Scientist: One tryptophan catches the eye on this target, sitting in a loop four residues before a phenylalanine. The target is the ribosome maturation factor RimM from Gammaproteobacteria, possibly just one domain of it, and the binder is a 65-residue minibinder.
Target: MRRSSRRSRLPEPDRPGAAADERRVVLGQVNGLFGIRGWVKVFSHTEPRENILDYGPWLLRTPDGRVREFRVLEGRRQGKGLVARLEGIEDRDAAAAWMGAEISIPRSRLPEPDEGEYYWTDLIGLEVETVDGVVLGTVAYLFRTGANDVLVVDGARERLIPFLQGDVIREVDLEGGRIRVDWDPDF
Starting binder: QDRFLTVYFRFRLPDGSTVEVPVLQDREHPDRYRQTPELREFLRKHRGARFEEILPEDFRKALRQ

Here is the predicted structure of the unmutated complex.
Amino acid sequence: MRRSSRRSRLPEPDRPGAAADERRVVLGQVNGLFGIRGWVKVFSHTEPRENILDYGPWLLRTPDGRVREFRVLEGRRQGKGLVARLEGIEDRDAAAAWMGAEISIPRSRLPEPDEGEYYWTDLIGLEVETVDGVVLGTVAYLFRTGANDVLVVDGARERLIPFLQGDVIREVDLEGGRIRVDWDPDF
Amino acid sequence: QDRFLTVYFRFRLPDGSTVEVPVLQDREHPDRYRQTPELREFLRKHRGARFEEILPEDFRKALRQ
């Protein structure tokens, strides 16, 4: 069950989604090799970071454009990082071919969030305006400061707006593409 | 400005390195931050970065020692 407005809310891989939902969500990157049996190190954007391991199959895309989908056979924390074993990658040379690969899944594989919860990927791109109708810009990025998420809003000047629902955040309209905030436009 | 305190956001890059970027914290609302040109440029350039922690203004003095 999901209770957060972050990527860290990403649940267990869902039932096969609709084939028409081709928007992909980048969850992380292969950032190293581990051992000689084909394990890879994983840099995760999910929170908690381990959640990426539950969202297989992963589509891997290398910087030079090599693309392939892999089932995640197992994964775990290793020191301060994560490691994963992917089906079909069985030695270090095979794993090396995927170094630097971006890890993604289709958006449709994410389960529907609970009421009042949002994936970060669904908030990026939304227009942000004040309750008085002043447009502040568009959500470009999010991050978490421990206690709350922060919207990075790109506009005439860039703003950091805490994602505090009921306080700062007054409405999130995903279909209309807009977030309404109680925010001083001169801040 | 007397309203704002400089703090640093530490980001982790996929290659394992970190970058510390100055940001202005509102003294009256410590959960609120004002963007700086440095943070704007950093976020534009480093979409794969991951936020880790907030560091005090004087963290660079400790590093020089």
């Amino acid at each position: 069950m999901r209770r957060s407005s972050r990527r860290s809310r990403l649940p267990e891989p869902d039932r096969p989604g609709a084939a028409a939902d081709e928007r992909r969500v980048v969850l992380g990157q292969v950032n190293g090799l581990f051992g000689i049996r084909g394990w890879v190190k994983v840099f995760s954007h999910t929170e908690p970071r381990e959640n990426i391991l539950d969202y297989g199959p992963w589509l891997l895309r290398t910087p030079d454009g090599r693309v392939r989908e892999f089932r995640v056979l197992e994964g775990r924390r290793q020191g301060k990082g994560l490691v994963a074993r992917l089906e079909g990658i069985e030695d270090r040379d095979a794993a090396a071919a995927w170094m630097g690969a971006e890890i993604s899944i289709p958006r449709s594989r994410l389960p529907e969030p609970d009421e009042g919860e949002y994936y970060w990927t669904d908030l990026i791109g939304l227009e942000v305006e004040t309750v008085d109708g002043v447009v502040l810009g568009t959500v470009a990025y999010l991050f978490r400061t421990g206690a709350n998420d922060v919207l990075v809003v790109d506009g005439a000047r860039e703003r950091l707006i805490p994602f505090l629902q009921g306080d700062v955040i007054r409405e999130v309209d995903l279909e209309g593409g807009r977030i309404r905030v109680d925010w001083d436009p001169d801040f | 400005q007397d309203r704002f305190l400089t703090v640093y956001f530490r980001f982790r890059l996929p290659d394992g390195s970190t970058v510390e970027v100055p940001v202005l914290q509102d003294r009256e609302h410590p959960d609120r931050y004002r963007q700086t040109p440095e943070l704007r440029e950093f976020l534009r350039k480093h979409r794969g970065a991951r936020f880790e922690e907030i560091l005090p203004e004087d963290f660079r003095k400790a590093l020089r020692q």
How far can the results be trusted?

Colleague: As predictions only. The structures and the outcomes alike are computed by a model, and no experiment backs them. The tryptophan is W183, and the binder residue facing it is R32.

Scientist: The first candidate joins two mutations, R32Y and R50Q. In the starting design, R32 on strand 3 packs against W183. R50 on strand 4 touches the target's F43, hydrogen-bonds to the backbone of S44 and lies close to R49, a like charge. True or false: the pair would boost the binder's affinity for the target?

Colleague: True; predicted affinity goes up, and this becomes the current lead. Y32 now packs against P162, V168, W183 and F187. Q50 keeps F43 and the S44 bond and adds hydrogen bonds to H45 and R49. An aromatic ring probably suits the greasy patch, and a neutral amide probably sits better by R49, but the two effects can't be separated here.

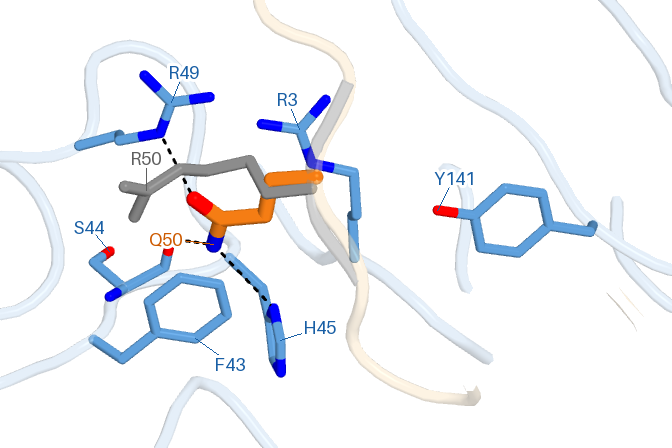
R50Q, with the old side chain in gray, the new one in orange and target residues including F43, S44, H45 and R49 in blue. Throughout, dashed lines are the polar contacts of just the one model drawn; a bond that most other predictions lack is treated as absent in the text.

Scientist: Next is L43Q. L43 is on helix 1, resting on the target's Y141 and V152. Is the L43Q variant a stronger binder?

Colleague: No, it's predicted to be a much weaker one, so the current lead stays. The model can't place Q43 reliably against the target. A polar amide is likely a poor substitute for a greasy side chain here.

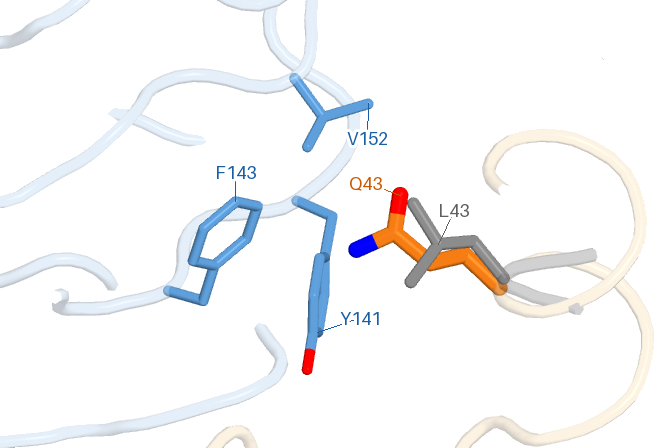
L43Q, laid onto the earlier design's pose, with target residues Y141, F143 and V152.

Scientist: Now I54F, on strand 4. I54 only grazes the target's T145. Would you expect the mutation to help this binder engage the target?

Colleague: No, it's expected to hinder engagement, and the lead stands. F54 holds no lasting contact with the target. The larger ring may fit poorly, though losing so slight a touch explains little.

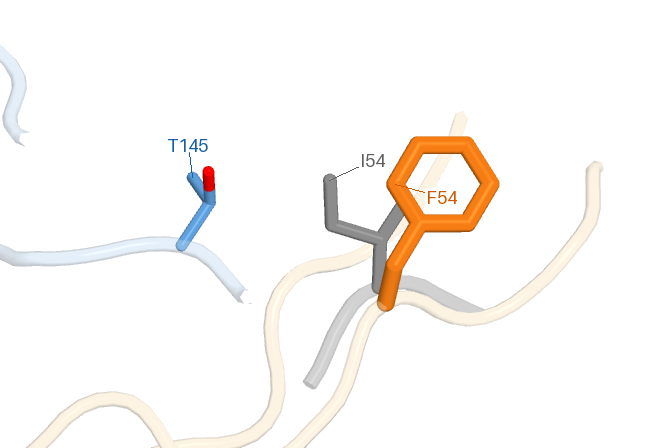
I54F beside target residue T145.

Scientist: Back to L43, which packs on Y141 and V152, this time as L43M. True or false: it would boost affinity?

Colleague: False; predicted affinity stays level, and the lead is unchanged. M43 packs on Y141 and F143 instead, while the binder's R47 reaches Y141 and Q50 packs on R49. Both side chains are greasy and similar in size, which probably makes them interchangeable.

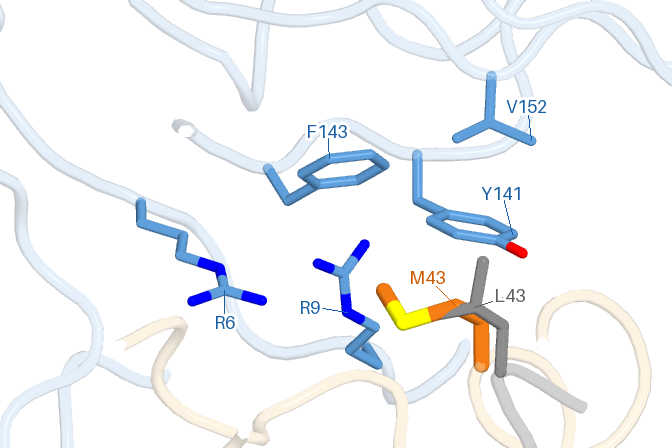
L43M with target residues including Y141, F143 and V152.

Scientist: The next candidate pairs Y32N with L43I. Y32 covers P162, V168, W183 and F187; L43 covers Y141 and V152. Is this variant a stronger binder?

Colleague: No, it's predicted to be weaker, and the lead remains. Neither new side chain is placed with confidence. Asparagine is small and polar where tyrosine offered a ring, which may contribute, but the pair doesn't show how much each mutation costs.

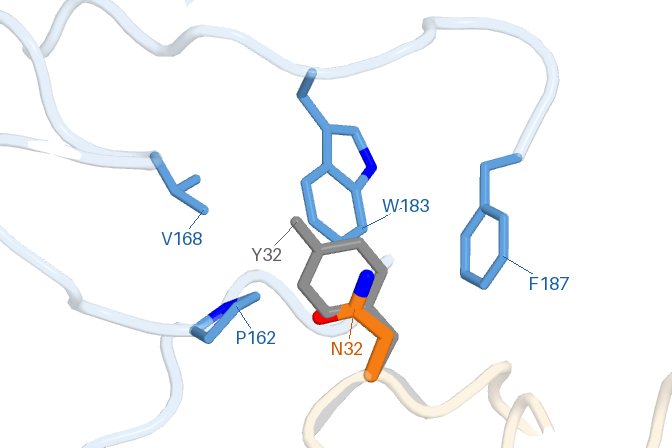
Y32N with target residues P162, V168, W183 and F187.

Scientist: Another pair: F4L on strand 1 and R34S on strand 3. Both old residues pack on the target's F187. Would you expect them to help?

Colleague: No, together they're predicted to hinder engagement, so the lead holds. L4 loses lasting contact, and S34 just brushes L160 and F187. Both replacements are smaller and probably cover F187 less well, but the blame can't be divided between them.

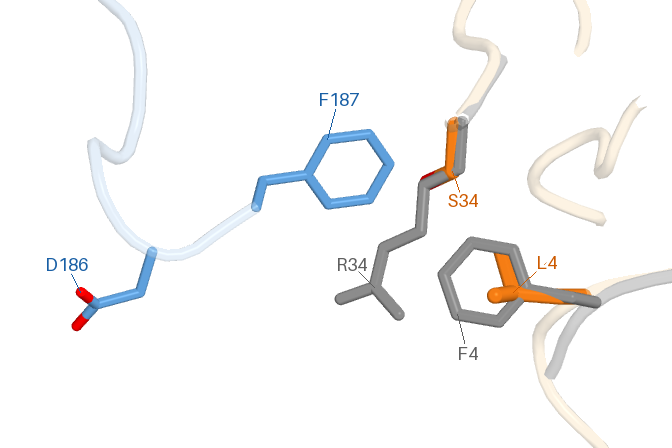
F4L and R34S with target residues D186 and F187.

Scientist: Position 32 again, now Y32K. The tyrosine packs on P162, V168, W183 and F187. True or false: lysine would boost affinity?

Colleague: False; predicted affinity goes down, and Y32 stays in the lead. K32 still packs on W183 and F187 but gives up P162 and V168. A charged chain without a ring is probably a poorer match for this greasy patch.

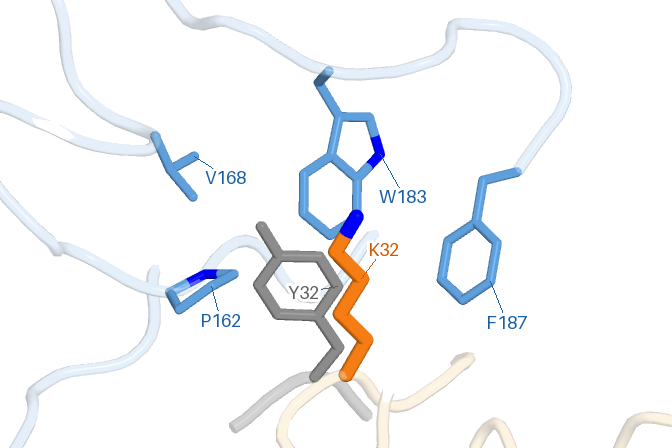
Y32K with target residues P162, V168, W183 and F187.

Scientist: L39M is next. L39, on helix 1, packs on the target's L160. Is the variant a stronger binder?

Colleague: No, it's predicted to bind about as well, and the lead is kept. M39 makes no lasting contact with the target, so the touch on L160 seems to matter little by itself. Methionine is also greasy, which may be why the swap is tolerated.

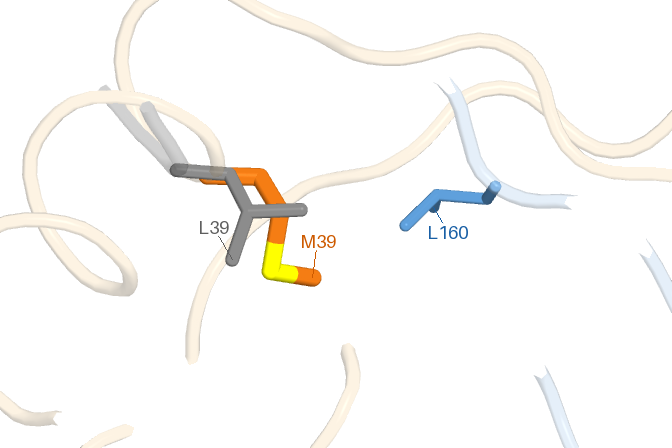
L39M beside target residue L160.

Scientist: Now Q50R together with E57D. Q50 packs on F43 and hydrogen-bonds to the S44 backbone, H45 and R49; E57, in a loop, touches nothing steadily. Would you expect this pair to help?

Colleague: No, it's expected to hinder engagement, and the lead stays. R50 keeps F43 and the S44 bond, but loses the bonds to H45 and R49 and puts a like charge near R49. Repulsion there is the likely cause, though E57D came along too. D57 still has no steady contact.

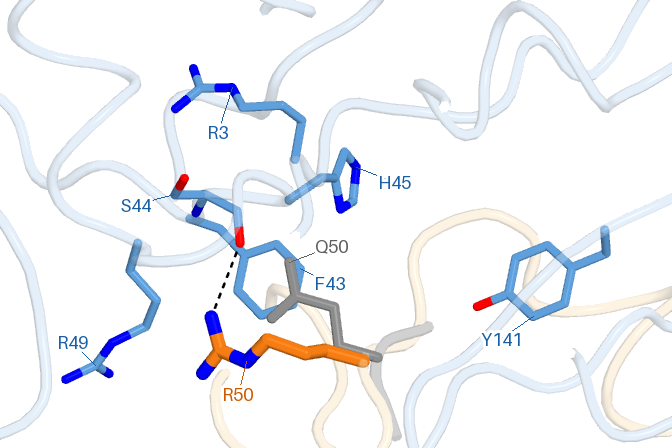
Q50R with target residues including F43, S44, H45 and R49.

Scientist: And Q50Y, replacing that same hydrogen-bonding glutamine beside F43? True or false: it would boost affinity?

Colleague: False; predicted affinity falls sharply, so Q50 remains. Y50 can't be placed reliably. A bulky ring probably doesn't stand in for the amide's hydrogen bonds.

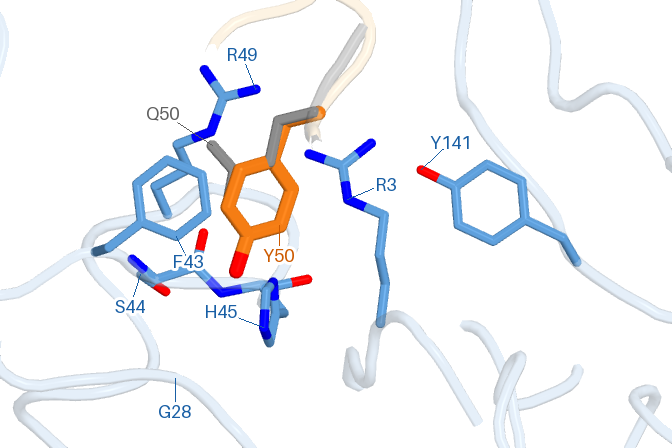
Q50Y, laid onto the earlier design's pose, with target residues including F43, S44, H45 and R49.

Scientist: Y32N comes back alone, again giving up a ring that packs on P162, V168, W183 and F187. Is it a stronger binder?

Colleague: No, it's predicted to be far weaker, and the lead is untouched. N32 again has no reliable placement. This mutation is harmful by itself in the model, probably because a small polar group can't cover the patch. The contacts don't explain why the drop is larger than when L43I was present.

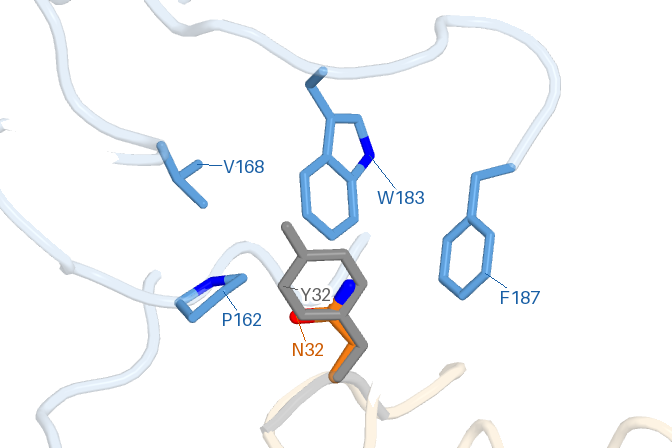
Y32N as a single mutation, with target residues P162, V168, W183 and F187.

Scientist: What about L39K, at the leucine that packs on L160? Would you expect it to help?

Colleague: No, it's predicted to hinder engagement badly, and L39 stays. K39 isn't placed with confidence. Since methionine lost the same contact at no predicted cost, the lysine's charge is the likelier problem.

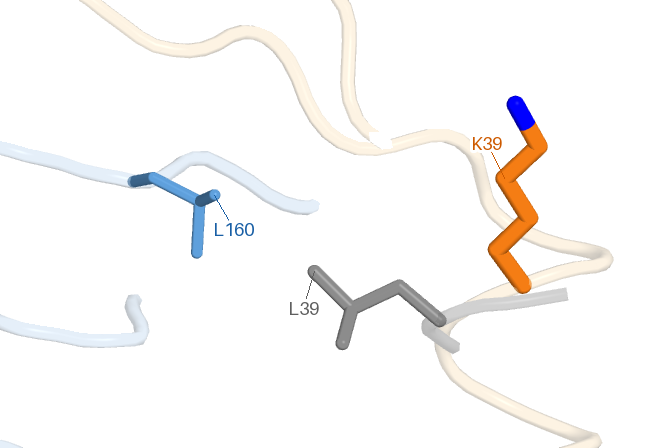
L39K, laid onto the earlier design's pose, with target residue L160.

Scientist: Q35F, then. Q35 is in the loop before helix 1 and packs on the target's E158 and L160. True or false: phenylalanine would boost affinity?

Colleague: True; predicted affinity goes up, and this is the new current lead. F35 packs on V152, E158, R159 and L160, while L39 lets go of L160. The larger, aromatic side chain probably covers more of the surface.

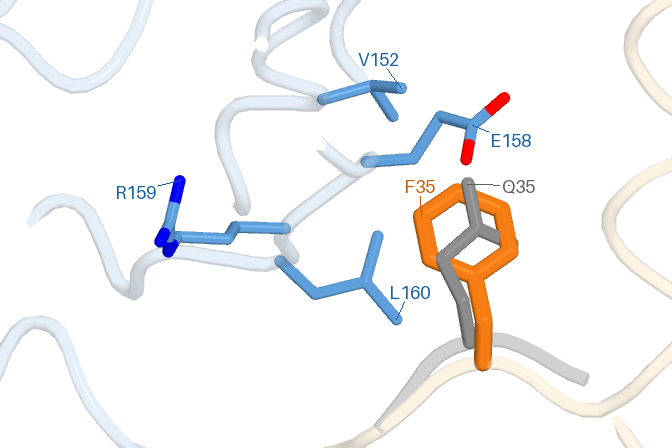
Q35F with target residues V152, E158, R159 and L160.

Scientist: On strand 1, R12W. R12 sits close to the target's K80, like charge near like charge. Is the variant a stronger binder?

Colleague: Yes, stronger by prediction, and it takes over as the lead. W12 packs on F43, R49 and K80, and the binder's E52 gains a salt bridge with K80. Swapping a repelling charge for a broad aromatic surface is the likely reason.

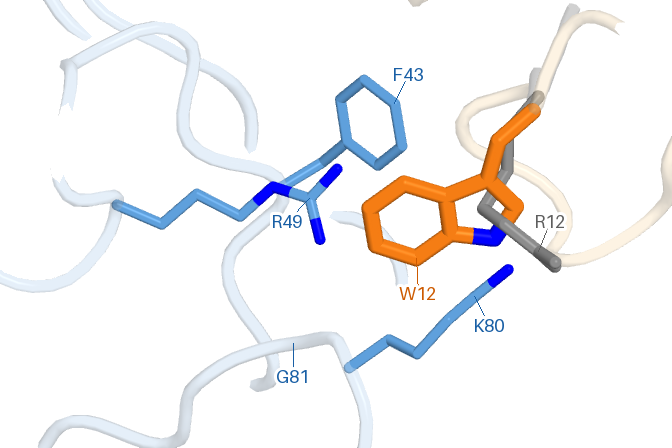
R12W with target residues F43, R49, K80 and G81.

Scientist: Now F51L, on strand 4. F51 packs on F143, R144 and T145. Would you expect leucine to help?

Colleague: Yes, it's predicted to help, and it becomes the lead. L51 keeps F143 and T145 but releases R144, while I54 now packs on T145. The smaller side chain may fit better, though these contacts only partly account for the gain.

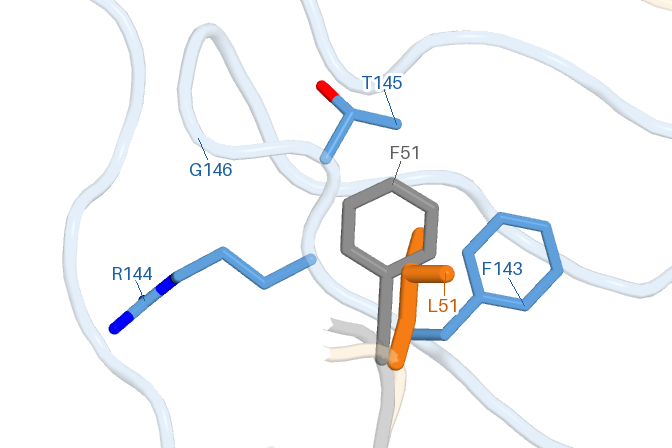
F51L with target residues F143, R144, T145 and G146.

Scientist: So which design is best overall?

Colleague: This last one, carrying R12W, R32Y, Q35F, R50Q and F51L. It's predicted to be far better than the start, with a confidently modelled interface. Whether it really binds is unknown.
Final binder: QDRFLTVYFRFWLPDGSTVEVPVLQDREHPDYYRFTPELREFLRKHRGAQLEEILPEDFRKALRQ

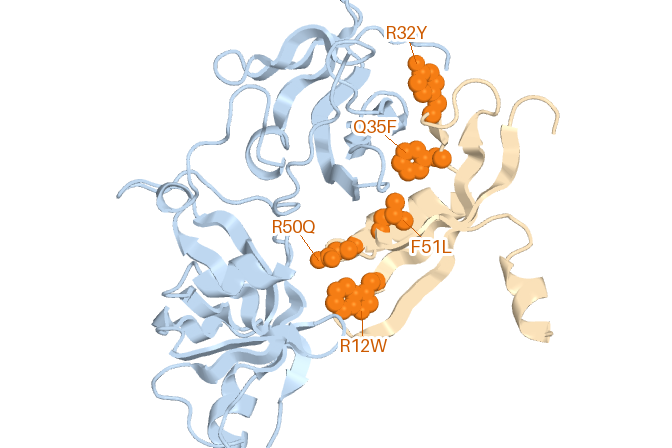
The whole final complex, with the target in pale blue, the binder in pale orange and the side chains that differ from the start as orange spheres.

Scientist: What does this target want from a binder?

Colleague: The predictions favor an aromatic ring at position 32, against P162, V168, W183 and F187; lysine and asparagine both do worse. They also favor aromatics at 35, near L160, and at 12, over F43 and R49. Position 50 wants a neutral side chain that hydrogen-bonds, as glutamine does with S44, H45 and R49. Tyrosine fails there, and arginine looks unfavorable, though it was only ever compared alongside another change.

On helix 1, position 43 accepts leucine or methionine but not glutamine, and 39 accepts the same two but not lysine. On strand 4, leucine beats phenylalanine at 51, and isoleucine beats it at 54. F4 and R34 look worth keeping as a pair, their separate roles unresolved. Avoid adding positive charge near R49 or K80; an acid such as E52 suits K80 better. And avoid small or polar side chains where the target is greasy.